User: The target is a NUDIX domain-containing protein from Bacillaceae.

Target sequence: MGYCEDIREMIGDSPLIIVRPSVAIINYKEEIFLSQNVDGIWTIPGGTLQLNESVEECITRIVFENIGINIKALKLFGVYSGQELINRVDERYHTVAIGYLCTEYEGEITPESNQGIEAGFFRFNQ

Starting nanobody, numbered sequentially: QVQLQESGGGLVQAGDSLRLSCAASGRGFIIPAMGWFRQAPGKEREFVAASSLRTRYADSVKGRFTISRNNAKNTVYLQMNSLKPEDTAVYYCVASVVSGDLKLLFGSGERYWGQGTQVTVSS

Predicted structure:
């Protein structure tokens, strides 16, 4: 049971501000790592910040848990909280996205991703 | 913006073949997946086939339809063999899109739909 689920139970359908760290993992071929979420939408890896972890720890945990890659270095790229982020996925959330770049990592995606969810590297900017 | 243009629909007889094409145009996007859905009159839109890192097919078309993709042209094809009257539908191209602009990348991805192309299979 996560922090955001606990708060949601307390406040019902009222809007909730959440922090979503995410990471553009870029390999030496300038390809970006994307994965398909449970809704079938392809995105860069990310998740919701929990209590008692830093944004960098959140990214490292989620990427390892969901993808099996060990992040070795992160560089802050930007913070995004504009109006369009509020309404894109769920109107009950106002998302503050914290974007990182990663070019140093270890590990490979297993061919048998959990629950049939696909992930891999795609050409960036083309 | 990504724009999808389908082509290749038409009227055919049962047992015939058709090949659908869908070209994605636009710049600054990564397109990890392209595919096809269809909608018969009075029915909900249903999945037909998708090409991403793997290919996937609805059970009703396995063995008869083949999806393929030319990544250099951002074009997906659906080869439809042994067509049946129940394949009659409007076929929609769909693309999963992620911005290639780094400052926009940290939002969510999107899906884009074509306008559809009619396939009619007569007895």
């Amino acid at each position: 049971m996560g922090y955001c689920e606990d708060i949601r139970e307390m406040i019902g359908d009222s809007p909730l501000i959440i922090v979503r760290p995410s990471v553009a993992i870029i390999n030496y071929k300038e390809e970006i790592f994307l994965s398909q979420n449970v809704d079938g939408i392809w995105t860069i890896p990310g998740g919701t910040l929990q209590l008692n972890e830093s944004v960098e720890e959140c990214i490292t945990r989620i990427v390892f848990e969901n993808i099996g890659i060990n992040i070795k270095a992160l560089k802050l790229f930007g913070v995004y909280s504009g109006q369009e982020l509020i309404n894109r996925v769920d109107e009950r959330y106002h998302t503050v996205a914290i974007g990182y770049l990663c070019t140093e990592y270890e590990g490979e995606i297993t061919p048998e991703s959990n629950q049939g969810i696909e992930a891999g590297f795609f050409r960036f900017n083309q | 913006q990504v724009q999808l243009q389908e082509s290749g629909g038409g009227l055919v007889q049962a047992g015939d073949s058709l090949r659908l094409s869908c070209a994605a145009s636009g710049r600054g996007f990564i397109i990890p997946a392209m595919g096809w859905f269809r909608q018969a009159p009075g029915k909900e839109r249903e999945f037909v086939a998708a090409s991403s890192l793997r290919t996937r097919y609805a059970d009703s078309v396995k063995g008869r339809f083949t999806i393929s993709r030319n990544n250099a042209k951002n074009t997906v094809y659906l080869q439809m063999n042994s067509l049946k009257p129940e394949d009659t539908a409007v076929y929609y191209c769909v693309a999963s899109v992620v911005s290639g602009d780094l400052k926009l990348l940290f939002g969510s991805g999107e899906r884009y739909w074509g306008q559809g192309t009619q396939v009619t299979v007569s007895s």

Expert: All structures and effects on binding here are computed judgments from a model, not measurements.

User: What happens with the binder replacements I30D, G107F and G109A?

Expert: Computed binding goes down sharply, so the starting design remains the running best. Binder I30, in CDR1, rests against target F122 and F124, while both CDR3 glycines only graze the target. The variant has no reliable pose. A charge beside aromatic rings is plausibly costly, but the glycine replacements could also be responsible.

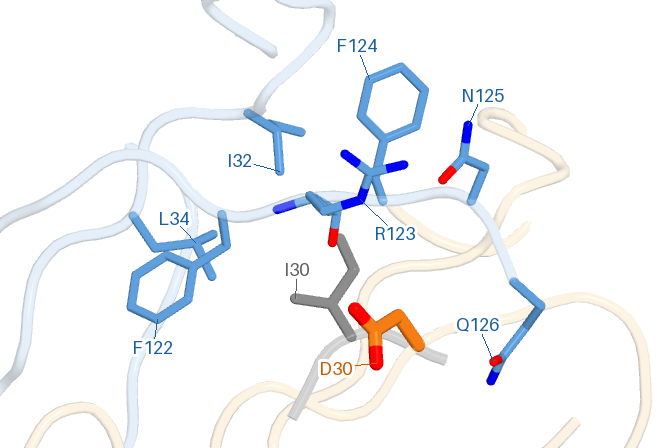
I30D near target F122 and F124, with the old side chain gray, the new one orange and target residues blue. The close-ups each come from a single predicted structure, whose polar contacts are dashed; only those that persist from model to model count as bonds in the text.

User: What about K103R with L105I, both in CDR3?

Expert: Computed binding goes up, and this design becomes the running best. Binder R103 brushes target F77 and Y80 as the lysine did, and I105 keeps the leucine's contacts with target I32 and I44. Binder F106 newly reaches target A24, suggesting that the loop settles better, though neither replacement can be credited alone.

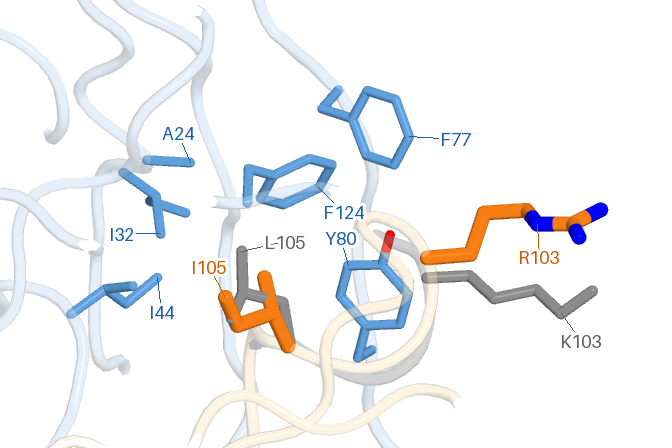
L105I and K103R with target I32, I44, F77 and Y80.

User: And S108P, further along that loop?

Expert: It sends computed binding down, and the serine stays. The slight contact at this position moves from target W42 and T43 to L85. Binder P32 loses target L34, and binder R111 loses its hydrogen bond to the target D39 backbone. Proline's rigidity may bend the loop unfavorably.

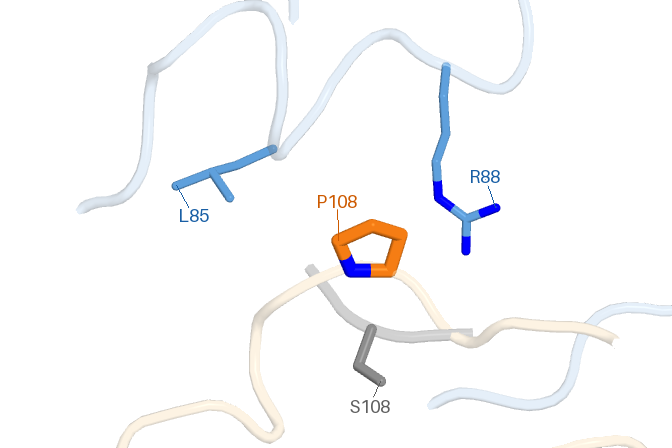
S108P with target L85 and R88.

User: How does L102K with G109L fare?

Expert: Computed binding goes far down, so neither is kept. Binder L102 nestles among target F77, L101 and F124, whereas lysine retains only F77. Binder L109 presses on target I41, which glycine merely skimmed. The pose shifts, adding a backbone hydrogen bond between binder F29 and target N125 but separating binder S96 from target W42. A charge in a greasy patch or crowding at 109 could explain the drop.

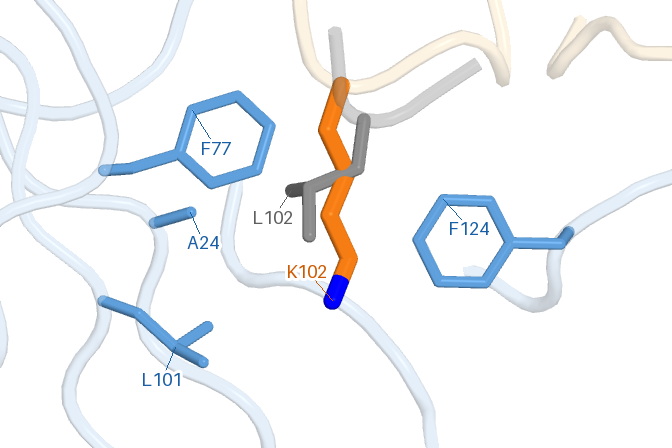
L102K with target F77, L101 and F124.

User: What does S96G do, near the start of CDR3?

Expert: Down goes computed binding, leaving the running best unchanged. Binder S96 lies against target W42, but glycine makes no lasting contact. Binder P32 and L102 also lose target L34 and L101, respectively. A side chain here probably helps seat the loop against the tryptophan.

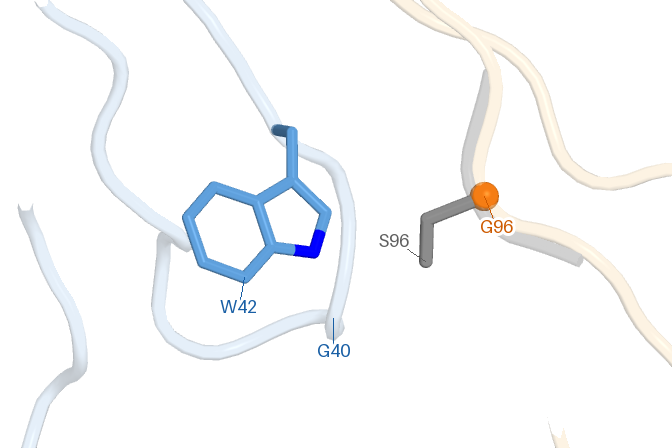
S96G with target G40 and W42.

User: What about P32D in CDR1?

Expert: Computed binding goes down steeply, and proline is retained. Its ring sits against target L34, W42 and F122, while the aspartate variant cannot be placed with confidence. This nonpolar patch likely suits a compact, uncharged ring, and proline may also hold CDR1 in shape.

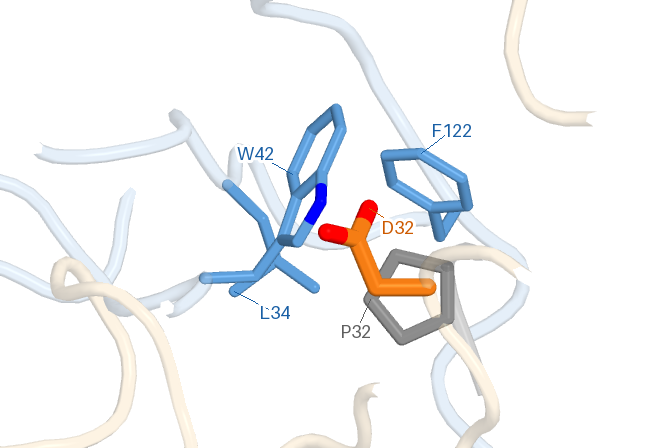
P32D, overlaid on the earlier pose, with target L34, W42 and F122.

User: And I105V?

Expert: With valine, computed binding goes down, so isoleucine stays. Binder I105 spans target I32 and I44, but the shorter valine reaches only I44. As with S108P, binder P32 and R111 lose target L34 and D39. The extra carbon seems to help fill this hydrophobic spot.

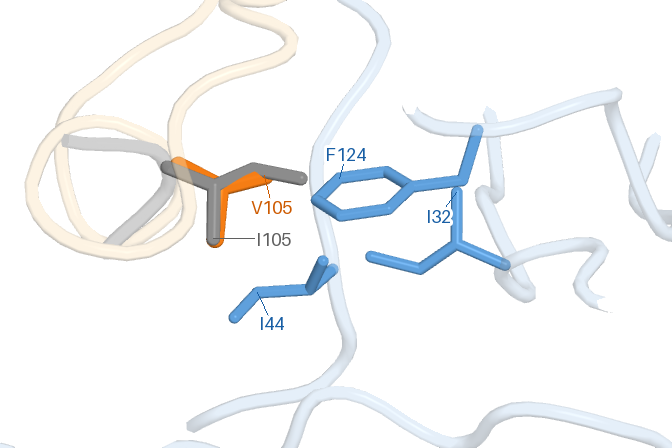
I105V with target I32, I44 and F124.

User: What comes of F29L, P32I and L53I together?

Expert: Computed binding goes down by a wide margin, and none carries forward. Binder F29 has no consistent target contact, but P32 occupies its nonpolar patch, and L53 in CDR2 touches target A119 and F122 and makes a backbone hydrogen bond to target E118. No dependable pose emerges afterward. Shape may matter as much as greasiness, though the individual effects are unresolved.

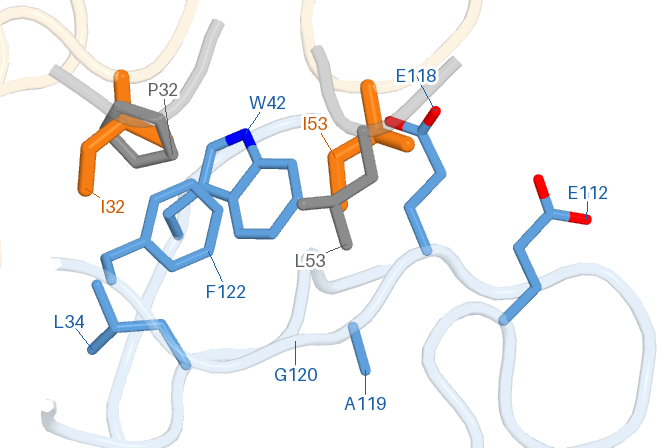
L53I and P32I with target L34, W42, E118, A119 and F122.

User: How about L53Y, F106R and G107N?

Expert: This design takes computed binding far down and is set aside. Binder F106 is embedded among target S22, A24, I44, F77, Y80, G99 and Y100, L53 lies by target F122, and G107 has no stable contact. The variant's placement is uncertain. Arginine in a largely hydrophobic pocket is a likely culprit, but the other replacements may contribute.

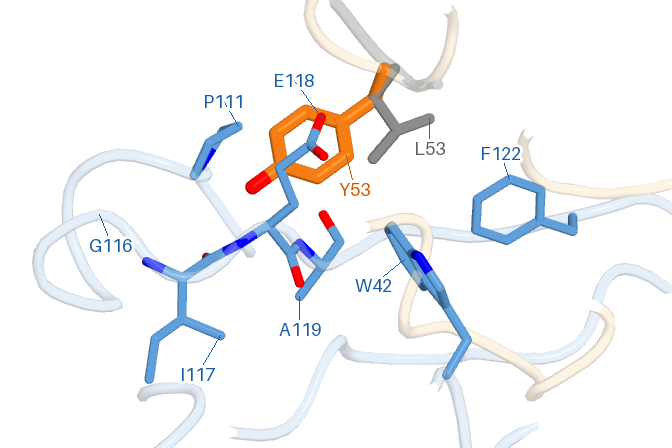
L53Y, overlaid on the earlier pose, with target W42, E118, A119 and F122.

User: What happens with I105F and G109T?

Expert: Computed binding goes down, and the running best holds. Binder F105 adds target F124 to I32 and I44, while T109 leans on target I41 and hydrogen bonds to the W42 backbone. However, the pose shifts, costing binder R54 its salt bridge with target E118 and binder S96 its contact with target W42. The larger side chains may gain local contacts at the expense of overall fit.

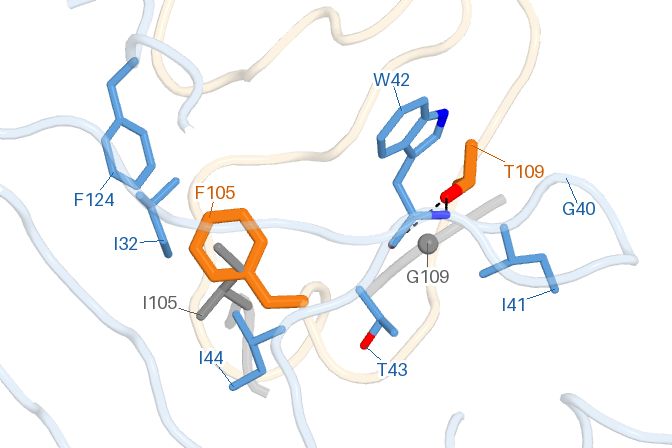
I105F and G109T with target I32, I41, W42, I44 and F124.

User: And P32W?

Expert: Computed binding goes down heavily, so proline remains. Its contacts with target L34, W42 and F122 give way to an unreliable pose. With aspartate and tryptophan each costly alone, the site appears to favor proline's compact shape or backbone constraint.

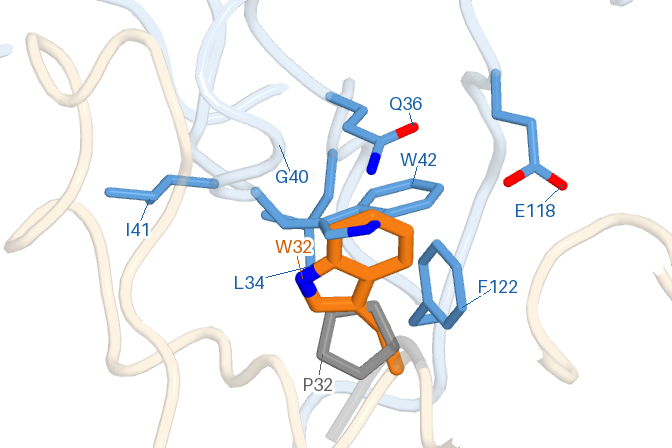
P32W, overlaid on the earlier pose, with target L34, W42 and F122.

User: What does S96D do?

Expert: It moves computed binding up, giving a new running best. Aspartate lies against target W42 as serine did. Binder L102 gains target A24 and binder F106 gains target A97, although other contacts lapse, including binder V98 with target W42. Given the glycine result, a small polar side chain may support CDR3, but the contacts do not clearly explain aspartate's advantage.

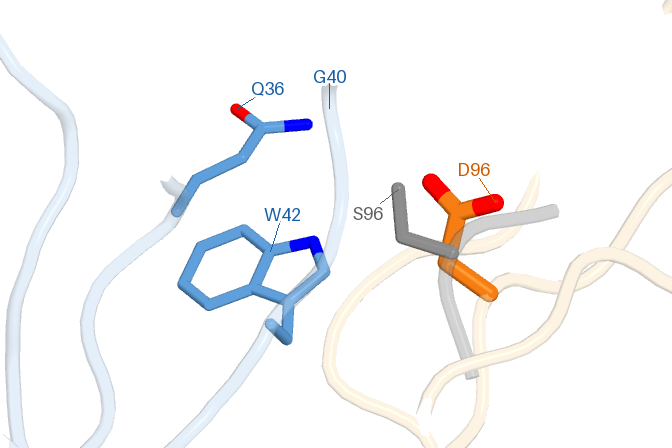
S96D with target Q36, G40 and W42.

User: What about R103V?

Expert: Computed binding goes down a long way, and arginine is kept. Binder R103 only skims target Y80, and valine has no persistent contact. Binder L102 loses target A24, and binder F106 loses target S22. These changes hardly explain so large a drop, though branched valine may distort the loop between those residues.

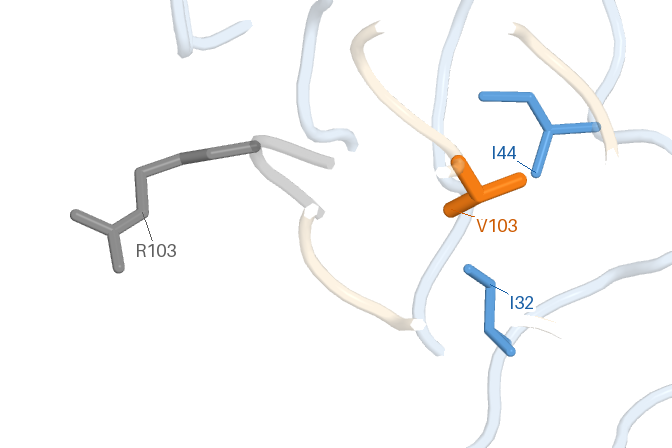
R103V, with the old binder overlaid on the new pose, alongside target I32 and I44.

User: How do G100R, G107V and E110G fare in CDR3?

Expert: Computed binding goes up, and all carry into the running best. Where glycine grazed target F124, binder R100 lies along F124 and Q126 and hydrogen bonds to the target backbone at R123 and F124. Binder V107 turns a faint touch on target E84 into packing against Y80, E84 and L85. Binder E110 had no steady partner, and G110 just brushes target I41. Some contacts fade, including binder L53 with target A119. Filling unused space probably helps, but no replacement is isolated.

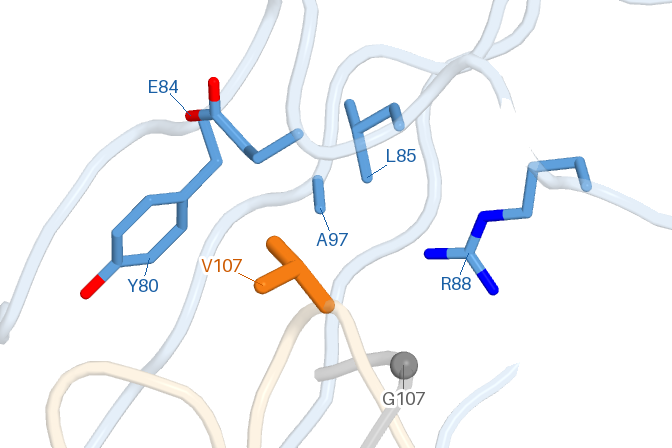
G107V with target Y80, E84 and L85.

User: And S52R with R111K?

Expert: Computed binding goes down markedly, so both are dropped. In CDR2, binder R52 still touches target W42 and replaces serine's hydrogen bond to target E118 with a salt bridge. Binder K111 keeps the hydrogen bond to the target G40 backbone but loses I41. Binder L53 also leaves target F122, and binder D96 loses a hydrogen bond to the target W42 backbone. The salt bridge apparently cannot offset these losses, whichever replacement causes them.

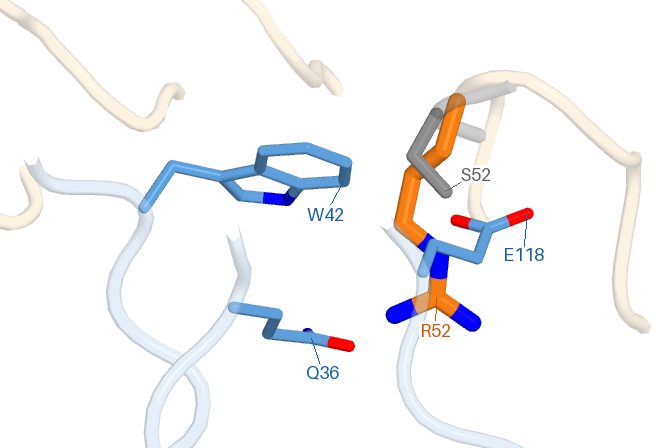
S52R with target Q36, W42 and E118.

User: Which design is best overall, and what does this target want?

Expert: The best combines S96D, G100R, K103R, L105I, G107V and E110G. Its computed binding is far above the start's, with a confidently predicted interface.

Final sequence: QVQLQESGGGLVQAGDSLRLSCAASGRGFIIPAMGWFRQAPGKEREFVAASSLRTRYADSVKGRFTISRNNAKNTVYLQMNSLKPEDTAVYYCVADVVSRDLRLIFVSGGRYWGQGTQVTVSS

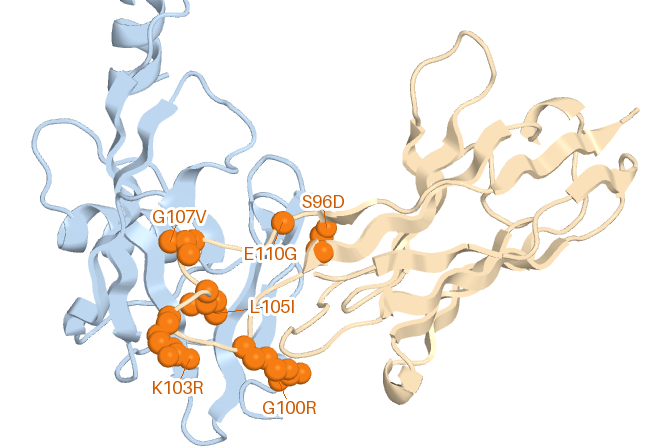
The whole final complex, with the target pale blue, the binder pale orange and side chains that differ from the start as orange spheres.

The predictions favor hydrophobic binder residues on the target's nonpolar patches: I30, P32 and L53 around target F122, L102 against target F77, L101 and F124, a medium-sized I105 on target I44, and aromatic F106 among target A24, F77 and Y80.

Around these, they favor binder D96 by target W42, S52 and R54 pairing with target E118, R111 by target G40 and I41, and arginine over valine at binder 103. Binder R100 at the target's C-terminal end and V107 against target Y80, E84 and L85 are favored together with G110.

They disfavor replacing binder P32, stripping the side chain from 96, shortening 105 and putting proline at 108. Less certainly, since those replacements come in groups, they argue against charges at binder 30, 102 or 106 and added bulk at 52 or 109.